We begin with a helical minibinder of 65 residues, which lies with its first and third helices against a mostly helical surface of its target, a eukaryotic 14-3-3 domain-containing protein.

The target's sequence: MTSREDLVYLSKLAEQSERYEEMVQYMKQVAEMGTELSVEERNLISVAYKNVVGSRRASWRIISSLEQKEQAKGNTQRVELIKTLLLNSC

The starting design: PLSKKDLEGIAEAFVENYPGDARSEEGRADLREALSMTLSDNSGDTPELRAAVMAHLDRLMDAAQ

Computed backbone of the complex, before any changes:
């Protein structure tokens, strides 16, 4: 299977390609190995989770903005669809 | 599974590398949610561990300059 060193390398490739969900998955595997994390590994974990959370919060803000626009247009059916999307974003 | 020491180190990295103002309401929310997700993914997560690590994060955010 994938070594610790390979997982760290894959996480760096994921970072460079902005594939932060994958980056989280690689660093979770490193964390499961049960040895003390290096400074580099701690930083990679922080980058991965920060970006996943940041992306989800940014997506929420975009969708909320779209809800306000559809409400202003009087498109109540679309507003209801957007509200359903926001409630199911788990 | 990640130890308390590892999780505290990760919290330190979150604050140290946060590009915005870690003391703002938005910064605190971002950092708390990121650490919460990290804790949820940790197979050893317990209410006691979570409380201790979140308290450490709170101290770090309060001290950020």
């Amino acid at each position: 299977m994938t070594s610790r060193e390979d997982l760290v390398y894959l996480s760096k490739l994921a970072e460079q390609s902005e594939r932060y969900e994958e980056m989280v998955q690689y660093m979770k595997q490193v964390a499961e190995m049960g040895t003390e994390l290096s400074v580099e590994e701690r930083n990679l974990i922080s980058v991965a989770y920060k970006n996943v959370v940041g992306s989800r919060r940014a997506s929420w803000r975009i969708i909320s903005s779209l809800e306000q626009k559809e409400q202003a247009k009087g498109n109540t059916q679309r507003v209801e669809l957007i509200k359903t999307l926001l409630l199911n974003s788990c | 599974p990640l130890s308390k020491k590892d999780l505290e180190g990760i919290a330190e990295a979150f604050v140290e590398n946060y590009p915005g103002d870690a003391r703002s309401e938005e910064g605190r929310a971002d950092l708390r949610e990121a650490l919460s997700m990290t804790l949820s993914d940790n197979s050893g997560d317990t209410p006691e561990l979570r409380a201790a690590v979140m308290a450490h994060l709170d101290r770090l955010m309060d001290a950020a300059q």

All the structures and binding effects we discuss are computed estimates, and it would take experiments to confirm them.

Near the binder's N-terminus, Leu2 rests against target Ala31 and Leu37. In the first helix, Asp6 forms a salt bridge with target Arg42 and a hydrogen bond to the backbone of target Leu37. Binder Ile10 sits against target Leu37, Arg42 and Ile45, and binder Phe14 against target Ser46 and Tyr49.

Along the binder's third helix, Glu26 pairs with target Arg61, while Asp30 and Glu33 pair with target Arg57. Binder Ala34 meets target Val53, binder Met37 covers target Tyr49 and Val52, and binder Asp41 makes polar links to target Lys28 and Tyr49.

Each new design is made from, and compared with, the best so far, which we call the template.

## Design 1: Asn42Leu

The substitution Asn42Leu, in the binder's third helix, brings a large predicted gain. The asparagine has no stable partner on the target, whereas the leucine settles against target Lys28, Ala31, Ile45 and Tyr49. These residues offer a largely nonpolar surface, if we include the lysine's hydrocarbon stem, and covering it is the likely source of the gain. New contacts appear farther away too, including binder Ala13 against target Asn43 and a hydrogen bond from binder Asn17 to target Ser46. This design becomes the template.

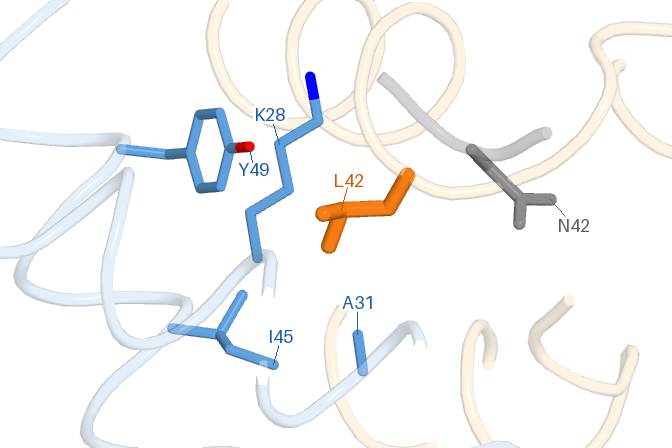
Asn42Leu, with the old side chain in gray, the new one in orange, and target Lys28, Ala31, Ile45 and Tyr49 in blue. The close-ups each come from a single predicted structure, whose polar contacts are dashed; the discussion ignores those that don't recur across predictions.

## Design 2: Phe14Ser

In the first helix, Phe14Ser gives a predicted gain. The phenylalanine lies across target Ser46, Tyr49 and Lys50, while the small, polar serine only grazes Ser46. Binder Ile10 now reaches that target serine, and binder Asn17 loses its hydrogen bond to it. The contacts alone do not explain the gain, though the ring may have been crowding the interface. We carry Ser14 forward.

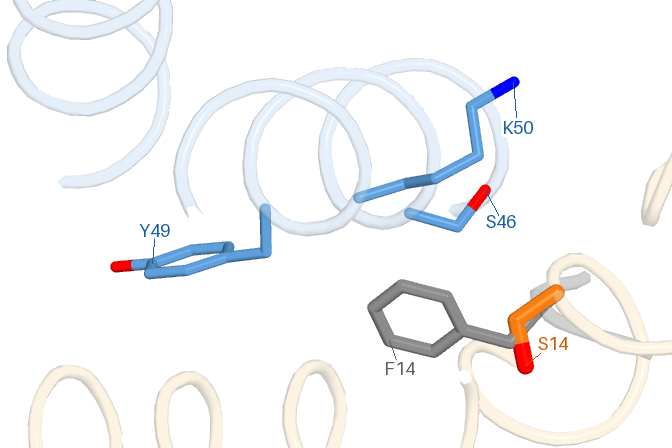
Phe14Ser beside target Ser46, Tyr49 and Lys50.

## Design 3: Leu42Ile

With Leu42Ile, the result is a predicted loss. Where leucine engages target Lys28, Ala31, Ile45 and Tyr49, isoleucine just brushes Ala31 and Tyr49. The two are equal in size and both hydrophobic, so shape probably matters: isoleucine branches closer to the backbone and seems less able to put its bulk into this patch. The template keeps Leu42.

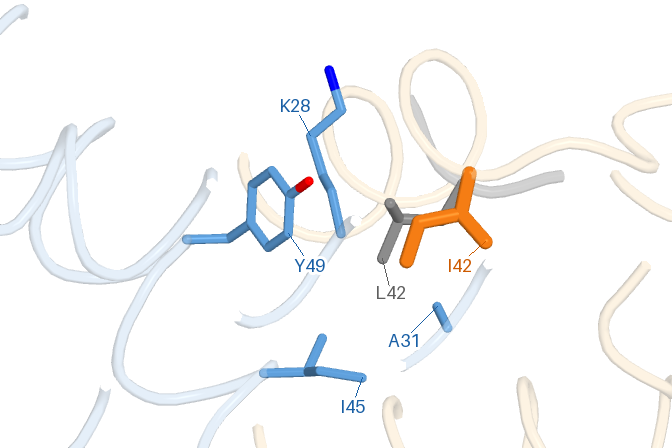
Leu42Ile with target Lys28, Ala31, Ile45 and Tyr49.

## Design 4: Ala29Glu

Ala29Glu, in the third helix, leaves predicted binding about the same. An acid might be expected to pair with nearby target Arg57, but the glutamate, like the alanine, makes only glancing contact. Binder Met37 picks up target Arg56, with no evident benefit, and we keep the alanine.

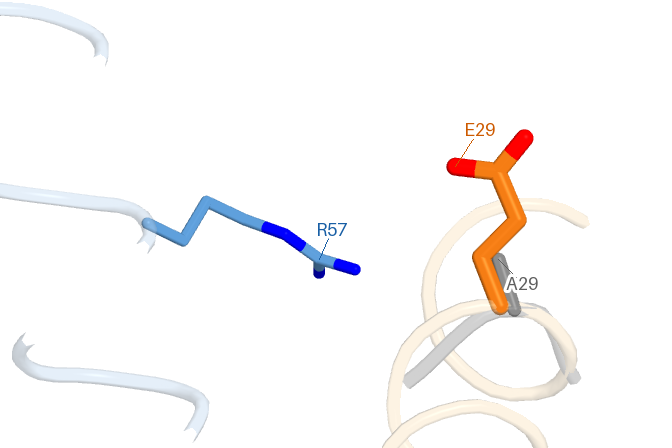
Ala29Glu near target Arg57.

## Design 5: Pro19Asp

Moving to the second helix, Pro19Asp yields neither a predicted gain nor a loss. The proline hardly reaches target Lys50, while the aspartate forms a salt bridge with it. Charged groups give up some favorable contact with water when they pair, which may be why the new bridge adds so little. The template is unchanged.

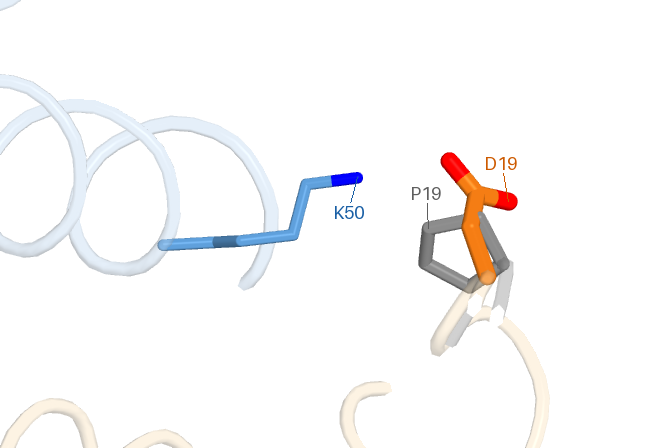
Pro19Asp next to target Lys50.

## Design 6: Leu42Ala

Leu42Ala produces a predicted loss. Alanine's methyl group gives up target Lys28, Ala31 and Ile45 and retains only a faint touch on Tyr49. Alanine suits a helix well, so helix stability is unlikely to account for leucine's advantage. Taken with asparagine and isoleucine, it suggests that this position needs a nonpolar side chain that really reaches the patch. Leucine stays.

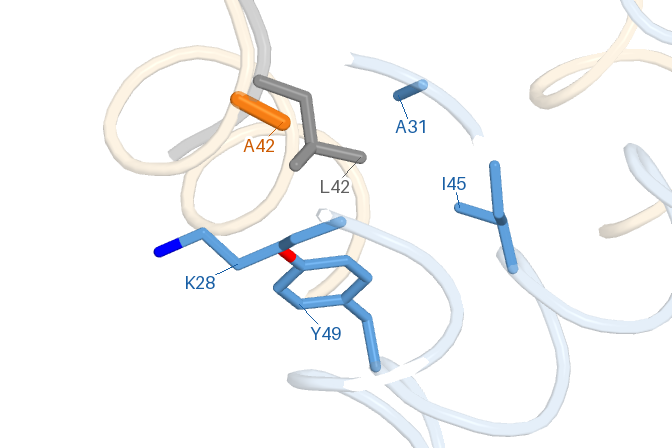
Leu42Ala with target Lys28, Ala31, Ile45 and Tyr49.

## Design 7: Asp41Tyr

At the neighboring binder position, Asp41Tyr comes out as a predicted loss. The aspartate both lies against target Tyr49 and hydrogen bonds to it. The new ring keeps the contact but not the bond, and binder Ile10 also parts from target Ser46. A compact hydrogen bond acceptor appears to serve better here than aromatic bulk, and the template retains Asp41.

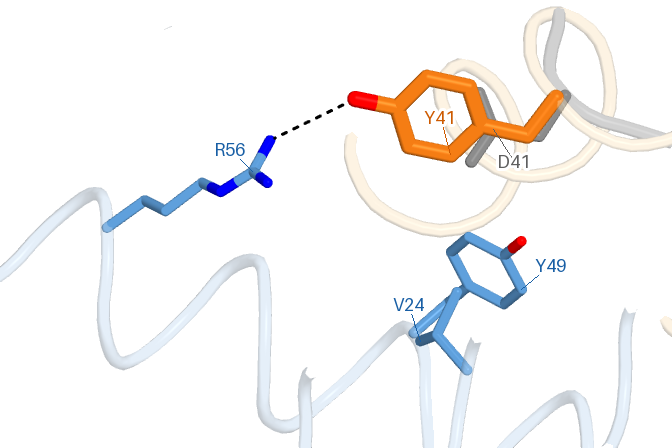
Asp41Tyr among target Val24, Tyr49 and Arg56.

## Design 8: Ala13Glu

Back in the first helix, Ala13Glu makes no appreciable difference to the prediction. Alanine contacts target Asn43, and the longer glutamate extends to target Arg42 as well, though without a salt bridge. Meanwhile binder Ile10 loses touch with target Leu37, so the effects may cancel. The substitution is set aside.

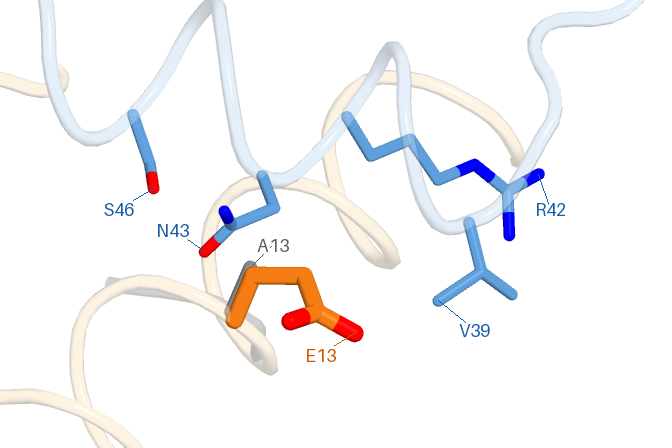
Ala13Glu with target Val39, Arg42, Asn43 and Ser46.

## Design 9: Ala13Gln

Ala13Gln is predicted to bind about as well as the template. Glutamine makes the same trade as glutamate, adding target Arg42 to Asn43 while binder Ile10 lets go of target Leu37. Charged or neutral, a longer side chain seems to offer no net advantage, so Ala13 remains.

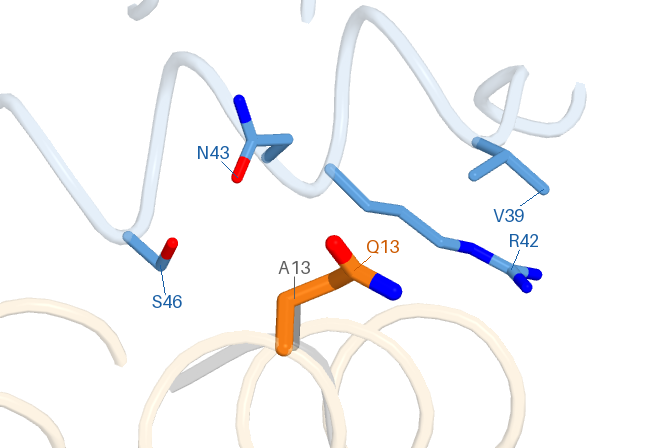
Ala13Gln with target Val39, Arg42, Asn43 and Ser46.

## Design 10: Asn17Leu

One turn along the first helix, Asn17Leu delivers a predicted gain. The asparagine's hydrogen bond to target Asn43 gives way to nonpolar contact with the same residue. The surroundings adjust as well. Target Ser46 now hydrogen bonds to binder Ser14 and to the backbone of binder Ile10, replacing its earlier packing against Ile10. Binder Tyr18 meets target Lys50, while binder Thr38 leaves target Tyr49.

The gain may therefore come as much from a better seated helix as from the leucine's own contact. This design is our new template.

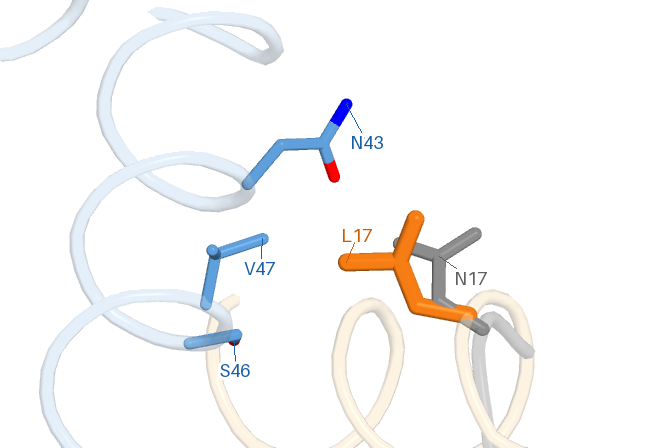
Asn17Leu alongside target Asn43, Ser46 and Val47.

## Design 11: Asp6Gly

Asp6Gly, early in the first helix, has essentially no predicted effect. The aspartate lies along the target loop at Glu36 and Leu37, bonds to the Leu37 backbone and pairs with target Arg42. Glycine keeps only a trace of contact with that arginine, which binder Ala13 now meets. Perhaps that compensates, or perhaps these polar links are worth little in competition with water. We keep Asp6.

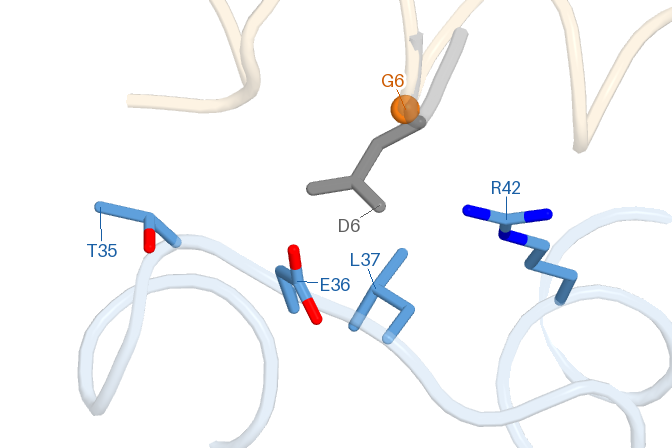
Asp6Gly by target Thr35, Glu36, Leu37 and Arg42.

## Design 12: Ile10Met

For Ile10Met, in the same helix, we find a large predicted loss. Isoleucine nestles against target Leu37, Arg42 and Ile45, with its backbone bonded to target Ser46. Methionine abandons all of these and lies against target Tyr49 instead. Binder Ser14 also loses its hydrogen bond to target Ser46, and binder Leu42 its contact with target Tyr49. The compact, branched isoleucine probably anchors the helix in a way that a long, flexible chain cannot. Ile10 stays in the template.

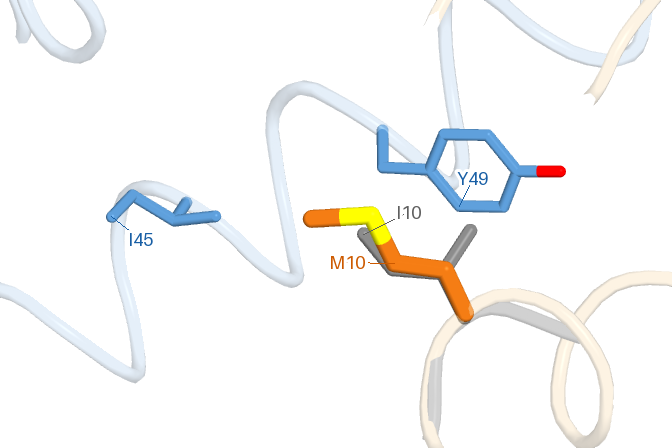
Ile10Met with target Ile45 and Tyr49, the old binder superimposed on the new pose.

## Design 13: Lys5Arg

Lys5Arg, near the start of the first helix, is neutral for predicted binding. The lysine forms a salt bridge with target Glu36. Arginine keeps the charge but not the bridge, and merely skims target Arg42. That pairing with the target loop appears dispensable, and the template stands.

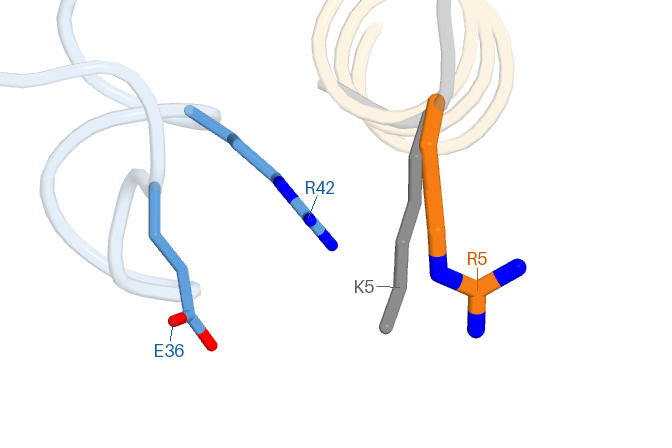
Lys5Arg near target Glu36 and Arg42.

## Design 14: Glu26Lys

Glu26Lys reverses a charge in the third helix, and predicted binding holds roughly steady. The salt bridge to target Arg61 disappears, and the lysine sits near the similarly charged target Arg57. Elsewhere, binder Thr38 regains target Tyr49. The contacts do not readily explain this tolerance, although water may screen the charges. The lysine is not carried forward.

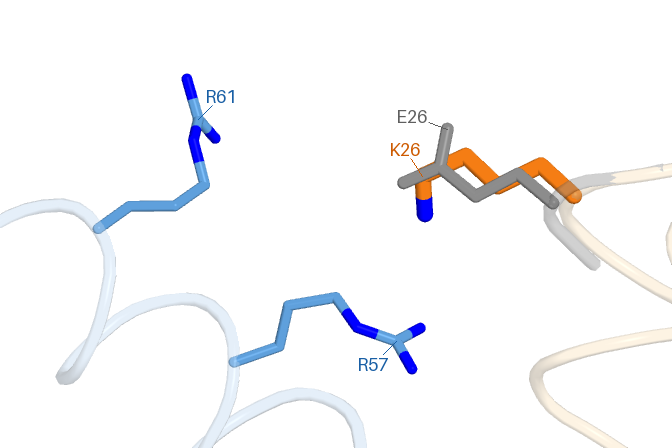
Glu26Lys with target Arg57 and Arg61.

## Design 15: Leu60Ala

In the fourth helix, Leu60Ala brings no notable predicted change. Neither side chain makes lasting contact with the target, which fits the outcome, although it tells us little about the stability of the binder's own fold. We retain the leucine.

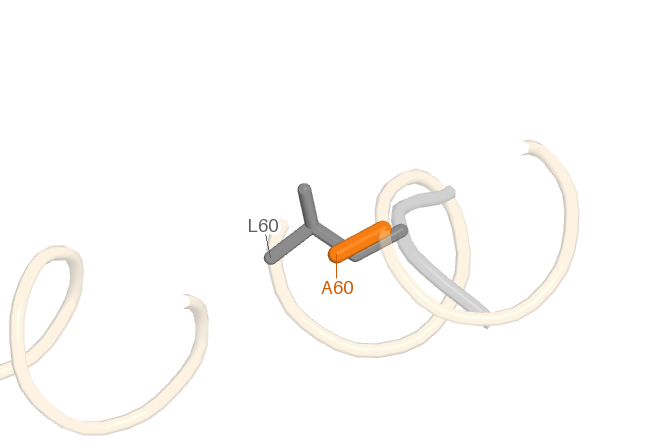
Leu60Ala, with no target residue close enough to be drawn.

## Design 16: Glu26Asn

Glu26Asn leaves the prediction about where it was. The glutamate's bridge to target Arg61 is lost, and the asparagine finds no regular partner. Since negative, positive and neutral side chains all fare alike here, this position probably contributes little. The template keeps Glu26.

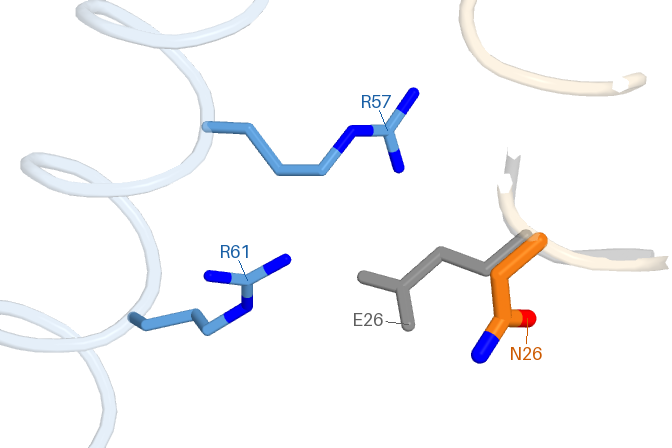
Glu26Asn with target Arg57 and Arg61.

## What the target wants

The best design overall is design 10, which carries Phe14Ser/Asn17Leu/Asn42Leu and shows a large predicted gain over the start.

Its sequence: PLSKKDLEGIAEASVELYPGDARSEEGRADLREALSMTLSDLSGDTPELRAAVMAHLDRLMDAAQ

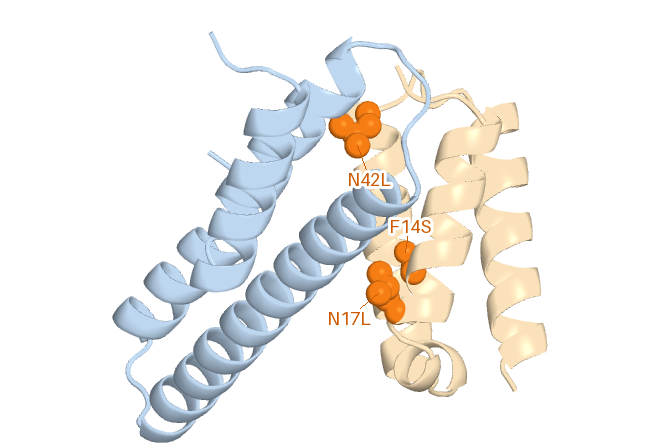
The whole final complex, with the target in pale blue, the binder in pale orange, and the side chains of Phe14Ser/Asn17Leu/Asn42Leu as orange spheres.

The predictions favor two well fitted hydrophobic anchors on the binder: isoleucine at position 10, against target Leu37, Arg42 and Ile45, and leucine at position 42, against target Lys28, Ala31, Ile45 and Tyr49. They also prefer a small serine at binder position 14, facing target Ser46, a leucine at 17, against target Asn43, and an aspartate at 41, hydrogen bonded to target Tyr49. Binder Ala34 and Met37 add nonpolar contact, and binder Asp30 and Glu33 pair with target Arg57, but no substitution tests their importance.

The predictions are largely indifferent to salt bridges made or broken at binder positions 5, 6, 19 and 26. What they disfavor is an aromatic ring at 14 or 41, methionine at 10, and asparagine, alanine or isoleucine at 42. At the two anchors, being hydrophobic is not enough, and predicted binding depends on the shape of the side chain.